Substitutions in an antibody Fv against a TonB-dependent receptor

A histidine sits in the middle of this binding site, on a strand of the target, where both antibody chains reach it. Beside it lies an arginine, and around the pair are neighbouring strands and a short stretch of helix. The target is a TonB-dependent receptor from Rhodanobacteraceae, and the sequence used may be just one domain of it.

Target sequence: MTNISGKTTNGFTYEGEYELIHADRVRWSATYRRDGIFFGMRHGGINELLGVSPGEVQQVVMDDIEFTWTQAG

Starting Fv: VH: DVHLQESGPGLVKPSQSLSLTCYVTGYSITRDGLFTWIRQFPGNKLEWMGYINFNGYSDYNPSLKNRISITRDTSKNQFFLKLNSVTAEDTASYYCAAQDLEGGKLSEYWGQGTTLTVSS VL: QIVLTQSPAIMSASPGEKVTLTCSASSTISTDALYWYQQKPGSSPKLWIYSTSNLASGVPARFSGSGSGTSYSLTISSLEAEDGASYFCHQYSSFSFTFGGGTKLEIK

Every structure and outcome here reflects a model's prediction of the interface, not a laboratory measurement. HC and LC mark the antibody's heavy and light chains, each numbered sequentially, and residues without either label belong to the target. The central pair is His43 and Arg42. Each step modifies the template, meaning the best design so far, and is compared with it.

Step 1. Arginine goes in place of HC Tyr51 and tyrosine in place of HC Asp59, both in CDR-H2. The tyrosine being replaced rests against His43, and the aspartate forms a salt bridge with Arg27. Status of the pair: predicted affinity is greatly diminished, and the template stands. The model cannot place this variant with confidence. Removing a negative charge and adding a positive one probably suits this arginine-rich surface poorly, though the two substitutions cannot be judged separately.

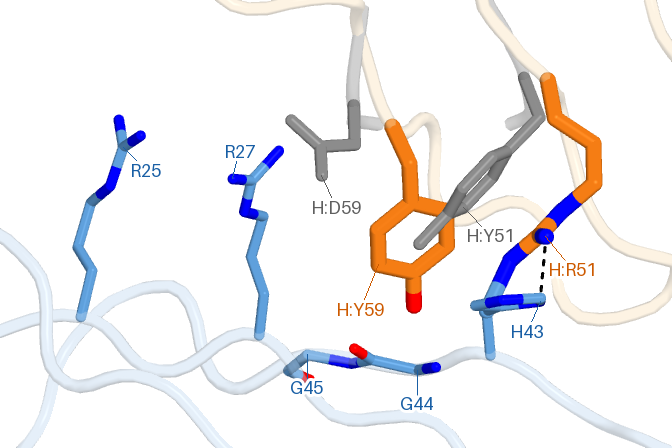
Arginine in place of HC Tyr51 and tyrosine in place of HC Asp59 near Arg27 and His43, with old side chains gray, new ones orange and target residues blue. Throughout, dashed lines are the polar contacts of just the one model drawn; the discussion ignores those that don't recur across predictions.

Step 2. Leucine goes in place of HC Tyr57, a CDR-H2 residue that hydrogen-bonds to Arg25 and lies across Arg27 and the stretch from Gly44 to Asn47. In the computational screen, this substitution is predicted to weaken binding sharply, so it is dropped. No reliable binding arrangement emerges. Glycines leave a strand's backbone exposed, and a flat ring likely covers that surface better than a shorter, branched side chain.

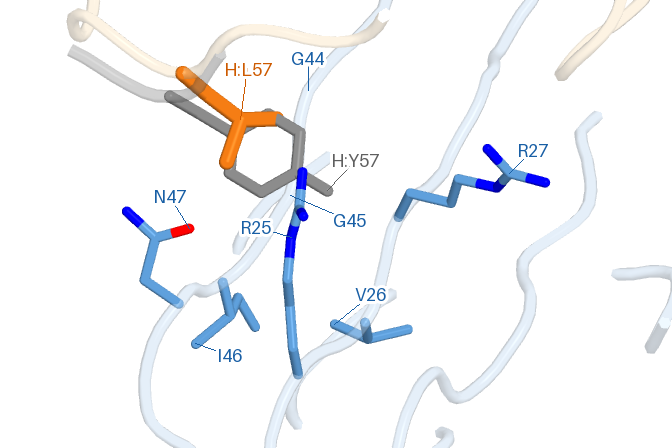
Leucine in place of HC Tyr57, with Arg25, Arg27 and Gly44 through Asn47.

Step 3. Phenylalanine goes in place of HC Asn53 and threonine in place of HC Asn55. In CDR-H2, the first asparagine hydrogen-bonds to the His43 backbone, while the second only grazes Asp64 and Thr68. Carrying both substitutions, the binder is expected to attach much less firmly, and neither is kept. Its position on the target becomes uncertain. Phenylalanine is bulky and its side chain cannot make the hydrogen bond, a plausible cause, but the threonine may contribute too.

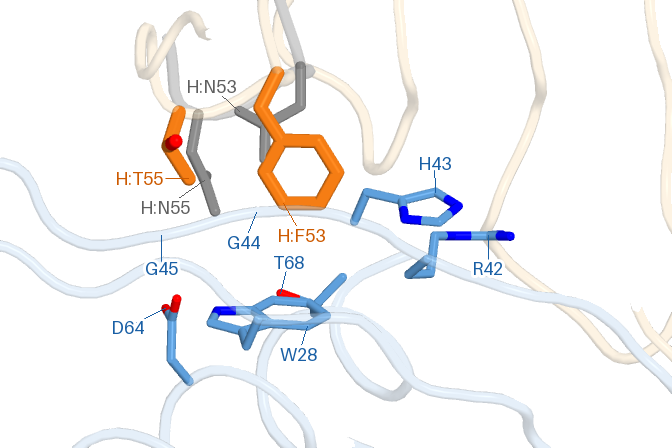
Phenylalanine in place of HC Asn53 and threonine in place of HC Asn55, laid onto the earlier design's pose with His43, Asp64 and Thr68.

Step 4. Arginine goes in place of HC Asp100 in CDR-H3, which leans on Arg42 and shares a backbone hydrogen bond with it. Predicted affinity falls far below that of the template, which is retained. The binder shifts, the new arginine finds no lasting partner, and LC Phe95 loses touch with Tyr18 and Glu19. Repulsion between the new positive charge and Arg42 is a likely explanation.

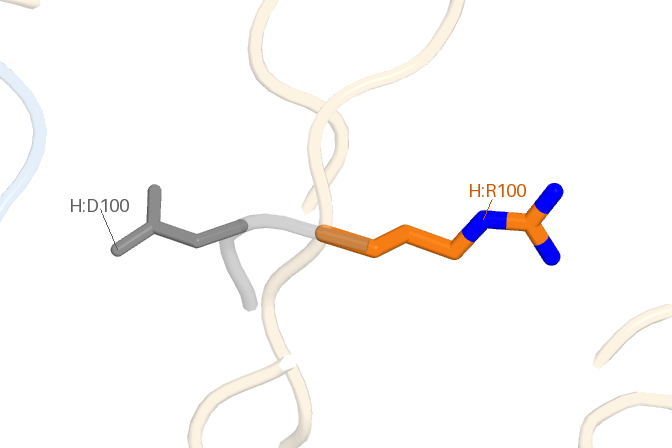
Arginine in place of HC Asp100, with the old binder laid onto the new pose and no target residue near enough to draw.

Step 5. Tryptophan goes in place of HC Asp32 and tyrosine in place of HC Leu34, both in CDR-H1. The aspartate pairs with the charge of Arg42 and touches Ala72, and the leucine sits against His43. The screen predicts weaker binding, and the pair is set aside. The tryptophan reaches Arg42, Trp69, Gln71 and Ala72 and hydrogen-bonds to the Thr68 backbone, while the tyrosine meets Arg42 and His43. However, the salt bridge disappears, HC Asp100 lets go of Arg42, and LC Phe95 leaves Glu17. The large rings seem to gain their contacts at the expense of the existing fit.

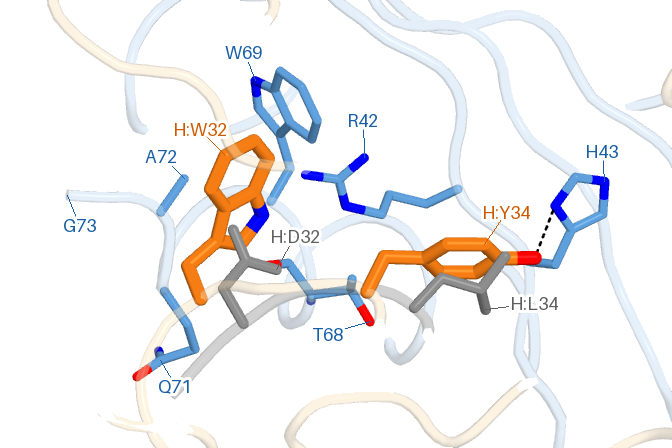
Tryptophan in place of HC Asp32 and tyrosine in place of HC Leu34, with Arg42, His43, Thr68, Trp69, Gln71 and Ala72.

Step 6. Serine goes in place of LC Phe95, a CDR-L3 residue that spreads over Met1, Glu17, Tyr18, Glu19, Arg27 and Trp28. With this substitution, the binder is predicted to hold far less firmly, so the phenylalanine stays. The Fv adopts a different pose, in which the serine makes no consistent contact. A small polar side chain presumably leaves too much of this broad patch uncovered.

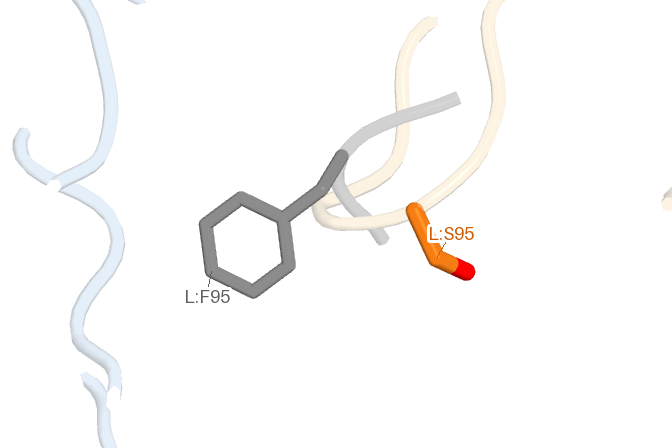
Serine in place of LC Phe95, with the old binder laid onto the new pose and no target residue within drawing range.

Step 7. Glutamine goes in place of HC Leu34, the neighbour of His43, and methionine in place of LC Phe95, over the patch around Arg27 and Trp28. Status of this combination: predicted affinity is roughly retained, and the template does not change. Methionine keeps Met1, Arg27 and Trp28 covered, glutamine only brushes Arg42 and His43, and HC Asp32 loses its salt bridge. Read alongside the serine, this suggests that LC position 95 needs nonpolar bulk more than a ring as such.

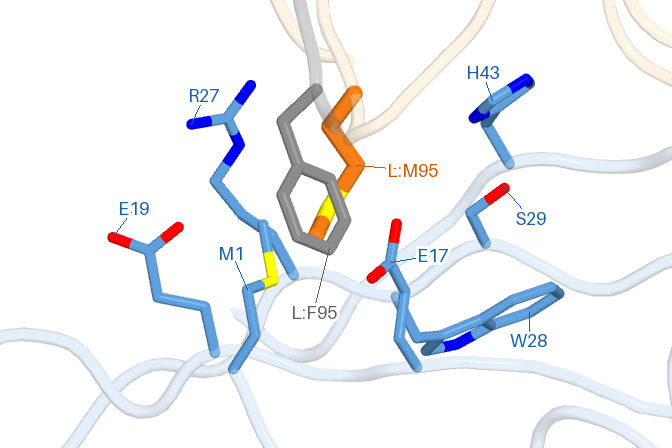
Methionine in place of LC Phe95, with Met1, Glu17, Glu19, Arg27 and Trp28.

Step 8. Lysine goes in place of LC Phe97, which presses on His43 from CDR-L3. In the screen, this substitution is predicted to weaken binding greatly, and it is discarded. Lysine still reaches His43, but several heavy-chain contacts vanish: HC Phe54 with Gln71, HC Tyr57 with Ile46, and the backbone bond of HC Asp100 with Arg42. A charge in this probably sheltered spot may unsettle the wider interface.

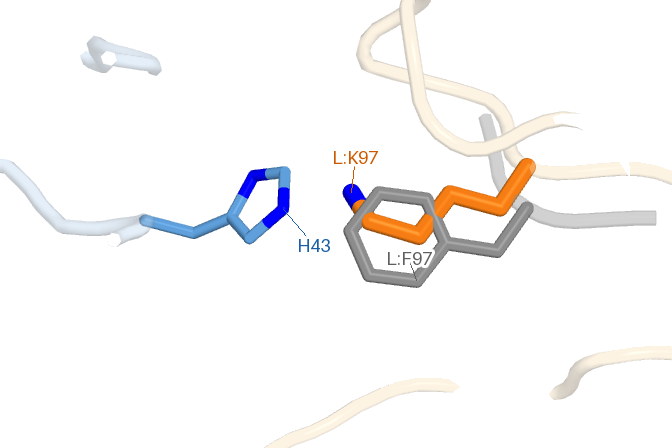
Lysine in place of LC Phe97, with His43.

Step 9. Asparagine goes in place of HC Phe54, the CDR-H2 residue resting on Thr68 and Gln71 at the end of the helix. Carrying it, the binder is expected to attach more firmly, and this variant becomes the template. The asparagine hydrogen-bonds to the Thr68 backbone, and HC Asn55 gains a bond to Thr68 as well. Elsewhere, LC Ser94 trades its backbone bond with Glu17 for a side-chain one, and HC Ser58 loses its bond to Arg25. Helix ends expose backbone groups, which a small amide can likely satisfy where a nonpolar ring cannot.

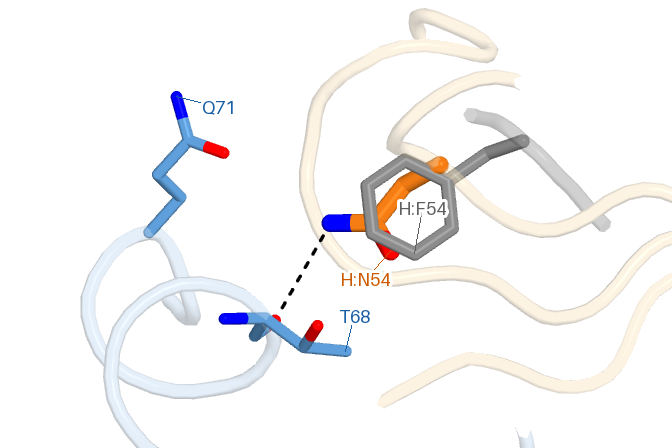
Asparagine in place of HC Phe54, with Thr68 and Gln71.

Step 10. Leucine goes in place of HC Gly33, which lies just within reach of Arg42 in CDR-H1, and threonine in place of HC Asn53, the partner of the His43 backbone. Predicted affinity drops steeply, and the template is kept. The leucine finds no stable contact, and the threonine only skims His43 and Gly44. HC Ser58 regains its bond to Arg25, but HC Tyr51 loses one to Gly44, and HC Asn54 and HC Asn55 both lose theirs to Thr68. Threonine may be too short for the backbone bond, or the loop may need its glycine.

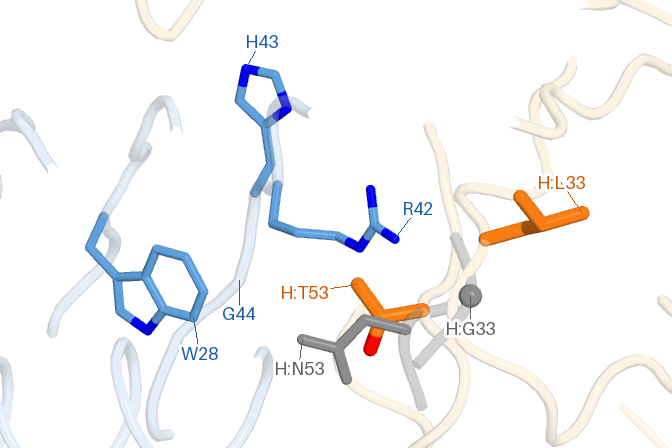
Leucine in place of HC Gly33 and threonine in place of HC Asn53, with Arg42, His43 and Gly44.

Step 11. Leucine goes in place of LC Asp32 in CDR-L1, which forms a salt bridge with Arg33 and sits against Thr31 and Phe38. The screen predicts much weaker binding, so the aspartate remains. The model settles on no trustworthy arrangement. Because leucine is similar in shape but uncharged, the lost pairing with Arg33 is the likeliest cause.

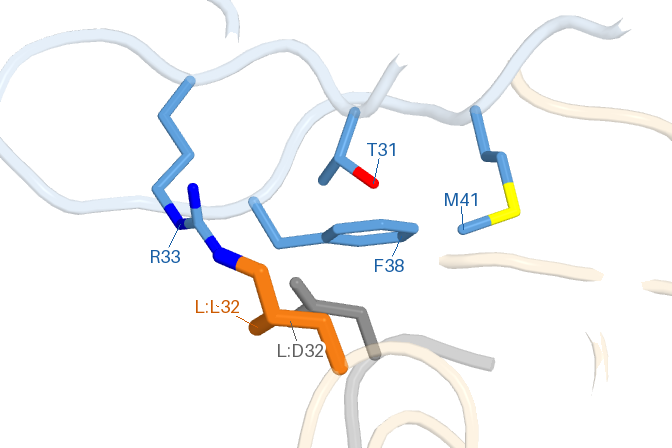
Leucine in place of LC Asp32, with Thr31, Arg33 and Phe38.

Step 12. Glutamate goes in place of HC Leu34, which in this template has only marginal contact with Arg42 and His43. Arginine also goes in place of HC Gly104, a CDR-H3 residue grazing Phe39. With both, the binder is predicted to attach more firmly, and the pair enters the template. Glutamate nestles against Arg42 and His43 and hydrogen-bonds to both the backbone and the ring of the histidine. The arginine stays at the fringe, near Phe39 and Gly73. The contacts point toward the glutamate, whose charge suits these neighbours, but neither substitution is tested alone.

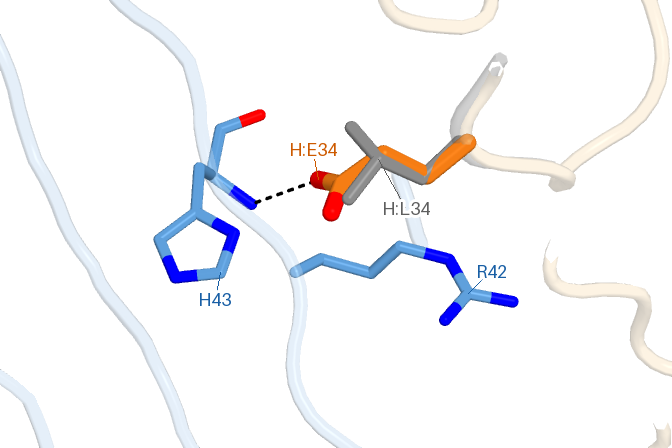
Glutamate in place of HC Leu34, with Arg42 and His43.

Step 13. Arginine goes in place of HC Asn53, at the His43 backbone, and glutamate in place of HC Leu101, which touches Arg42, Trp69 and Ala72 from CDR-H3. Status of the pair: predicted affinity is heavily diminished, and the template stands. The glutamate and HC Asp32 each gain a salt bridge to Arg42. The new arginine keeps the backbone bond but brings its own charge close to Arg42, and hydrogen bonds from HC Asn55, HC Gln99 and LC Ser94 are lost. Repulsion and the loss of leucine's nonpolar contacts may together outweigh the added salt bridges.

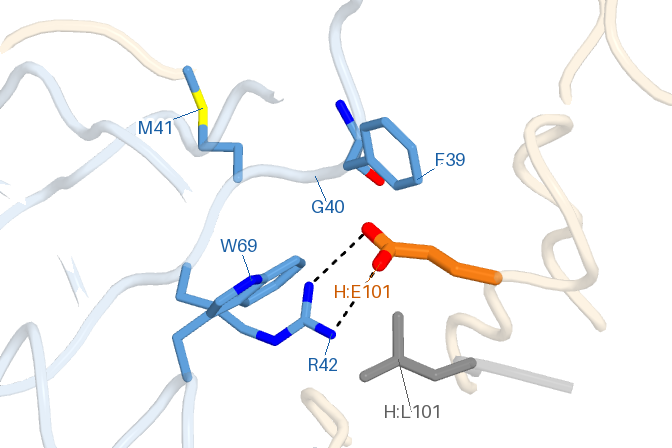
Glutamate in place of HC Leu101, with the old binder laid onto the new pose beside Phe39, Arg42 and Trp69.

Step 14. Phenylalanine goes in place of both HC Tyr57 and HC Asp100. By now the tyrosine covers Gly44 through Asn47 without its bond to Arg25, and the aspartate hardly meets Arg42. In the screen, the pair is predicted to strengthen binding, and it is carried forward as the template. HC Phe57 covers the same stretch plus Arg25 and Arg27, while HC Phe100 remains peripheral. HC Arg31 and HC Asp32 pick up Gln71, and HC Gln99 gains a backbone bond to Arg42, though HC Leu101 leaves Trp69 and LC Ser94 loses its bond to Glu17. Credit cannot be divided, but position 57 appears to need its ring more than its hydroxyl, and position 100 evidently need not be acidic.

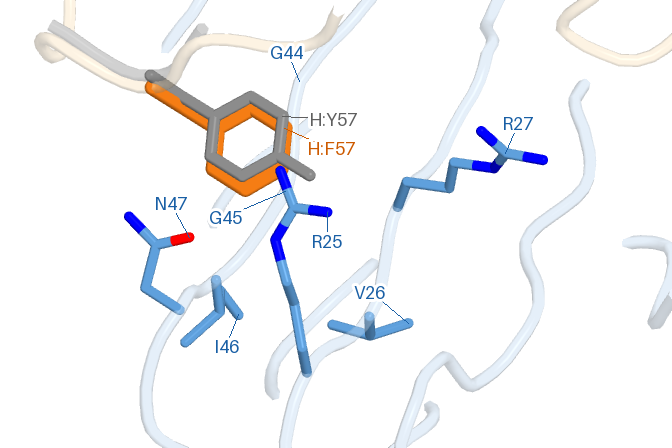
Phenylalanine in place of HC Tyr57, with Arg25, Arg27 and Gly44 through Asn47.

Step 15. Proline goes in place of HC Asp32, which now shares a backbone bond with Arg42 and touches Gln71 and Ala72. Tyrosine returns in place of HC Phe57, over Arg25, Arg27 and Gly44 through Asn47. Carrying both, the binder is expected to attach about as firmly, so the template is unchanged. Proline lies against Trp69, Thr70 and Gln71, tyrosine gives up the two arginines, and HC Tyr51 no longer rests on Gly44. Either ring seems acceptable at position 57, although the two substitutions could be offsetting each other.

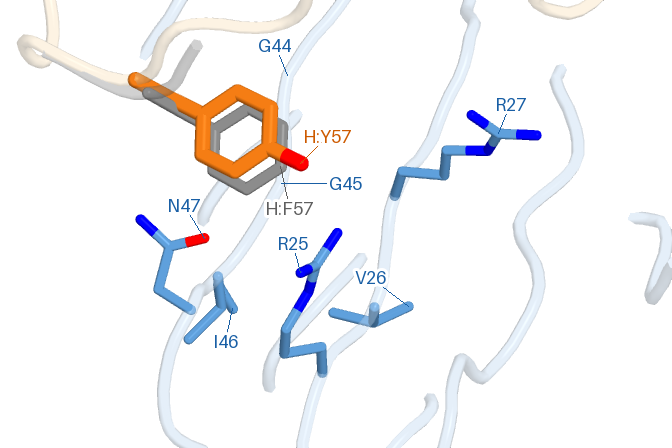
Tyrosine in place of HC Phe57, with Arg25, Arg27 and Gly44 through Asn47.

Step 16. Lysine goes in place of HC Asn55, which hydrogen-bonds to Asp64 and Thr68 and touches Phe67. Predicted affinity is essentially retained, and the template keeps its asparagine. Lysine exchanges those contacts for a salt bridge with Asp64, apparently an even trade.

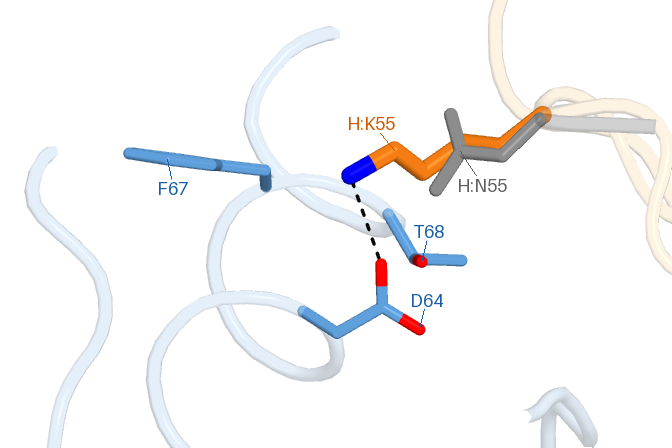
Lysine in place of HC Asn55, with Asp64, Phe67 and Thr68.

The best design overall is the template from step 14. It differs from the start by HC Glu34, HC Asn54, HC Phe57, HC Phe100 and HC Arg104. Its interface is modelled with confidence, and it is predicted to bind far better than the starting Fv.

Final Fv: VH: DVHLQESGPGLVKPSQSLSLTCYVTGYSITRDGEFTWIRQFPGNKLEWMGYINNNGFSDYNPSLKNRISITRDTSKNQFFLKLNSVTAEDTASYYCAAQFLEGRKLSEYWGQGTTLTVSS VL: QIVLTQSPAIMSASPGEKVTLTCSASSTISTDALYWYQQKPGSSPKLWIYSTSNLASGVPARFSGSGSGTSYSLTISSLEAEDGASYFCHQYSSFSFTFGGGTKLEIK

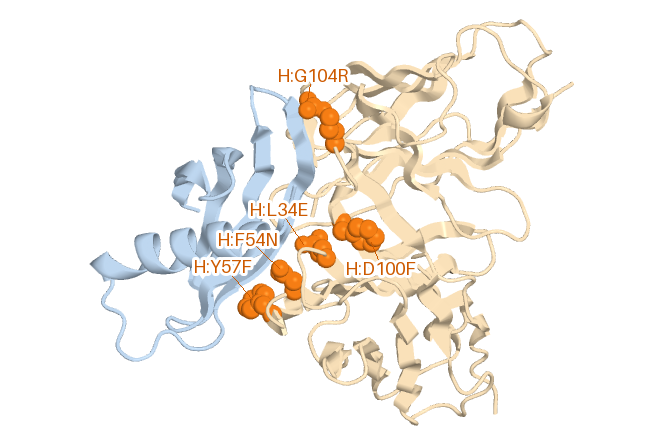
The whole final complex, with the target pale blue, the binder pale orange and side chains that differ from the start shown as orange spheres.

For this target, the predictions favor surrounding His43 with aromatic rings, HC Tyr51 and LC Phe97, and with hydrogen-bond partners, HC Glu34 and HC Asn53. Every variant that replaces HC Asn53 fares much worse, though each carries a second substitution. The target's arginines are well served by acidic partners: LC Asp32 for Arg33, and HC Asp59 for Arg25 and Arg27. The glycine-rich strand calls for a flat ring at HC position 57, the patch around Trp28 for a large nonpolar side chain at LC position 95, and the helix end for a small amide at HC position 54. HC position 55 accepts either asparagine or lysine opposite Asp64.

The predictions disfavor new positive charge close to Arg42 and His43, paired large rings at HC positions 32 and 34, and smaller nonaromatic side chains that leave the broad patches uncovered. Added contacts, even salt bridges, offer little predicted benefit when the surrounding hydrogen bonds and packing are lost in exchange.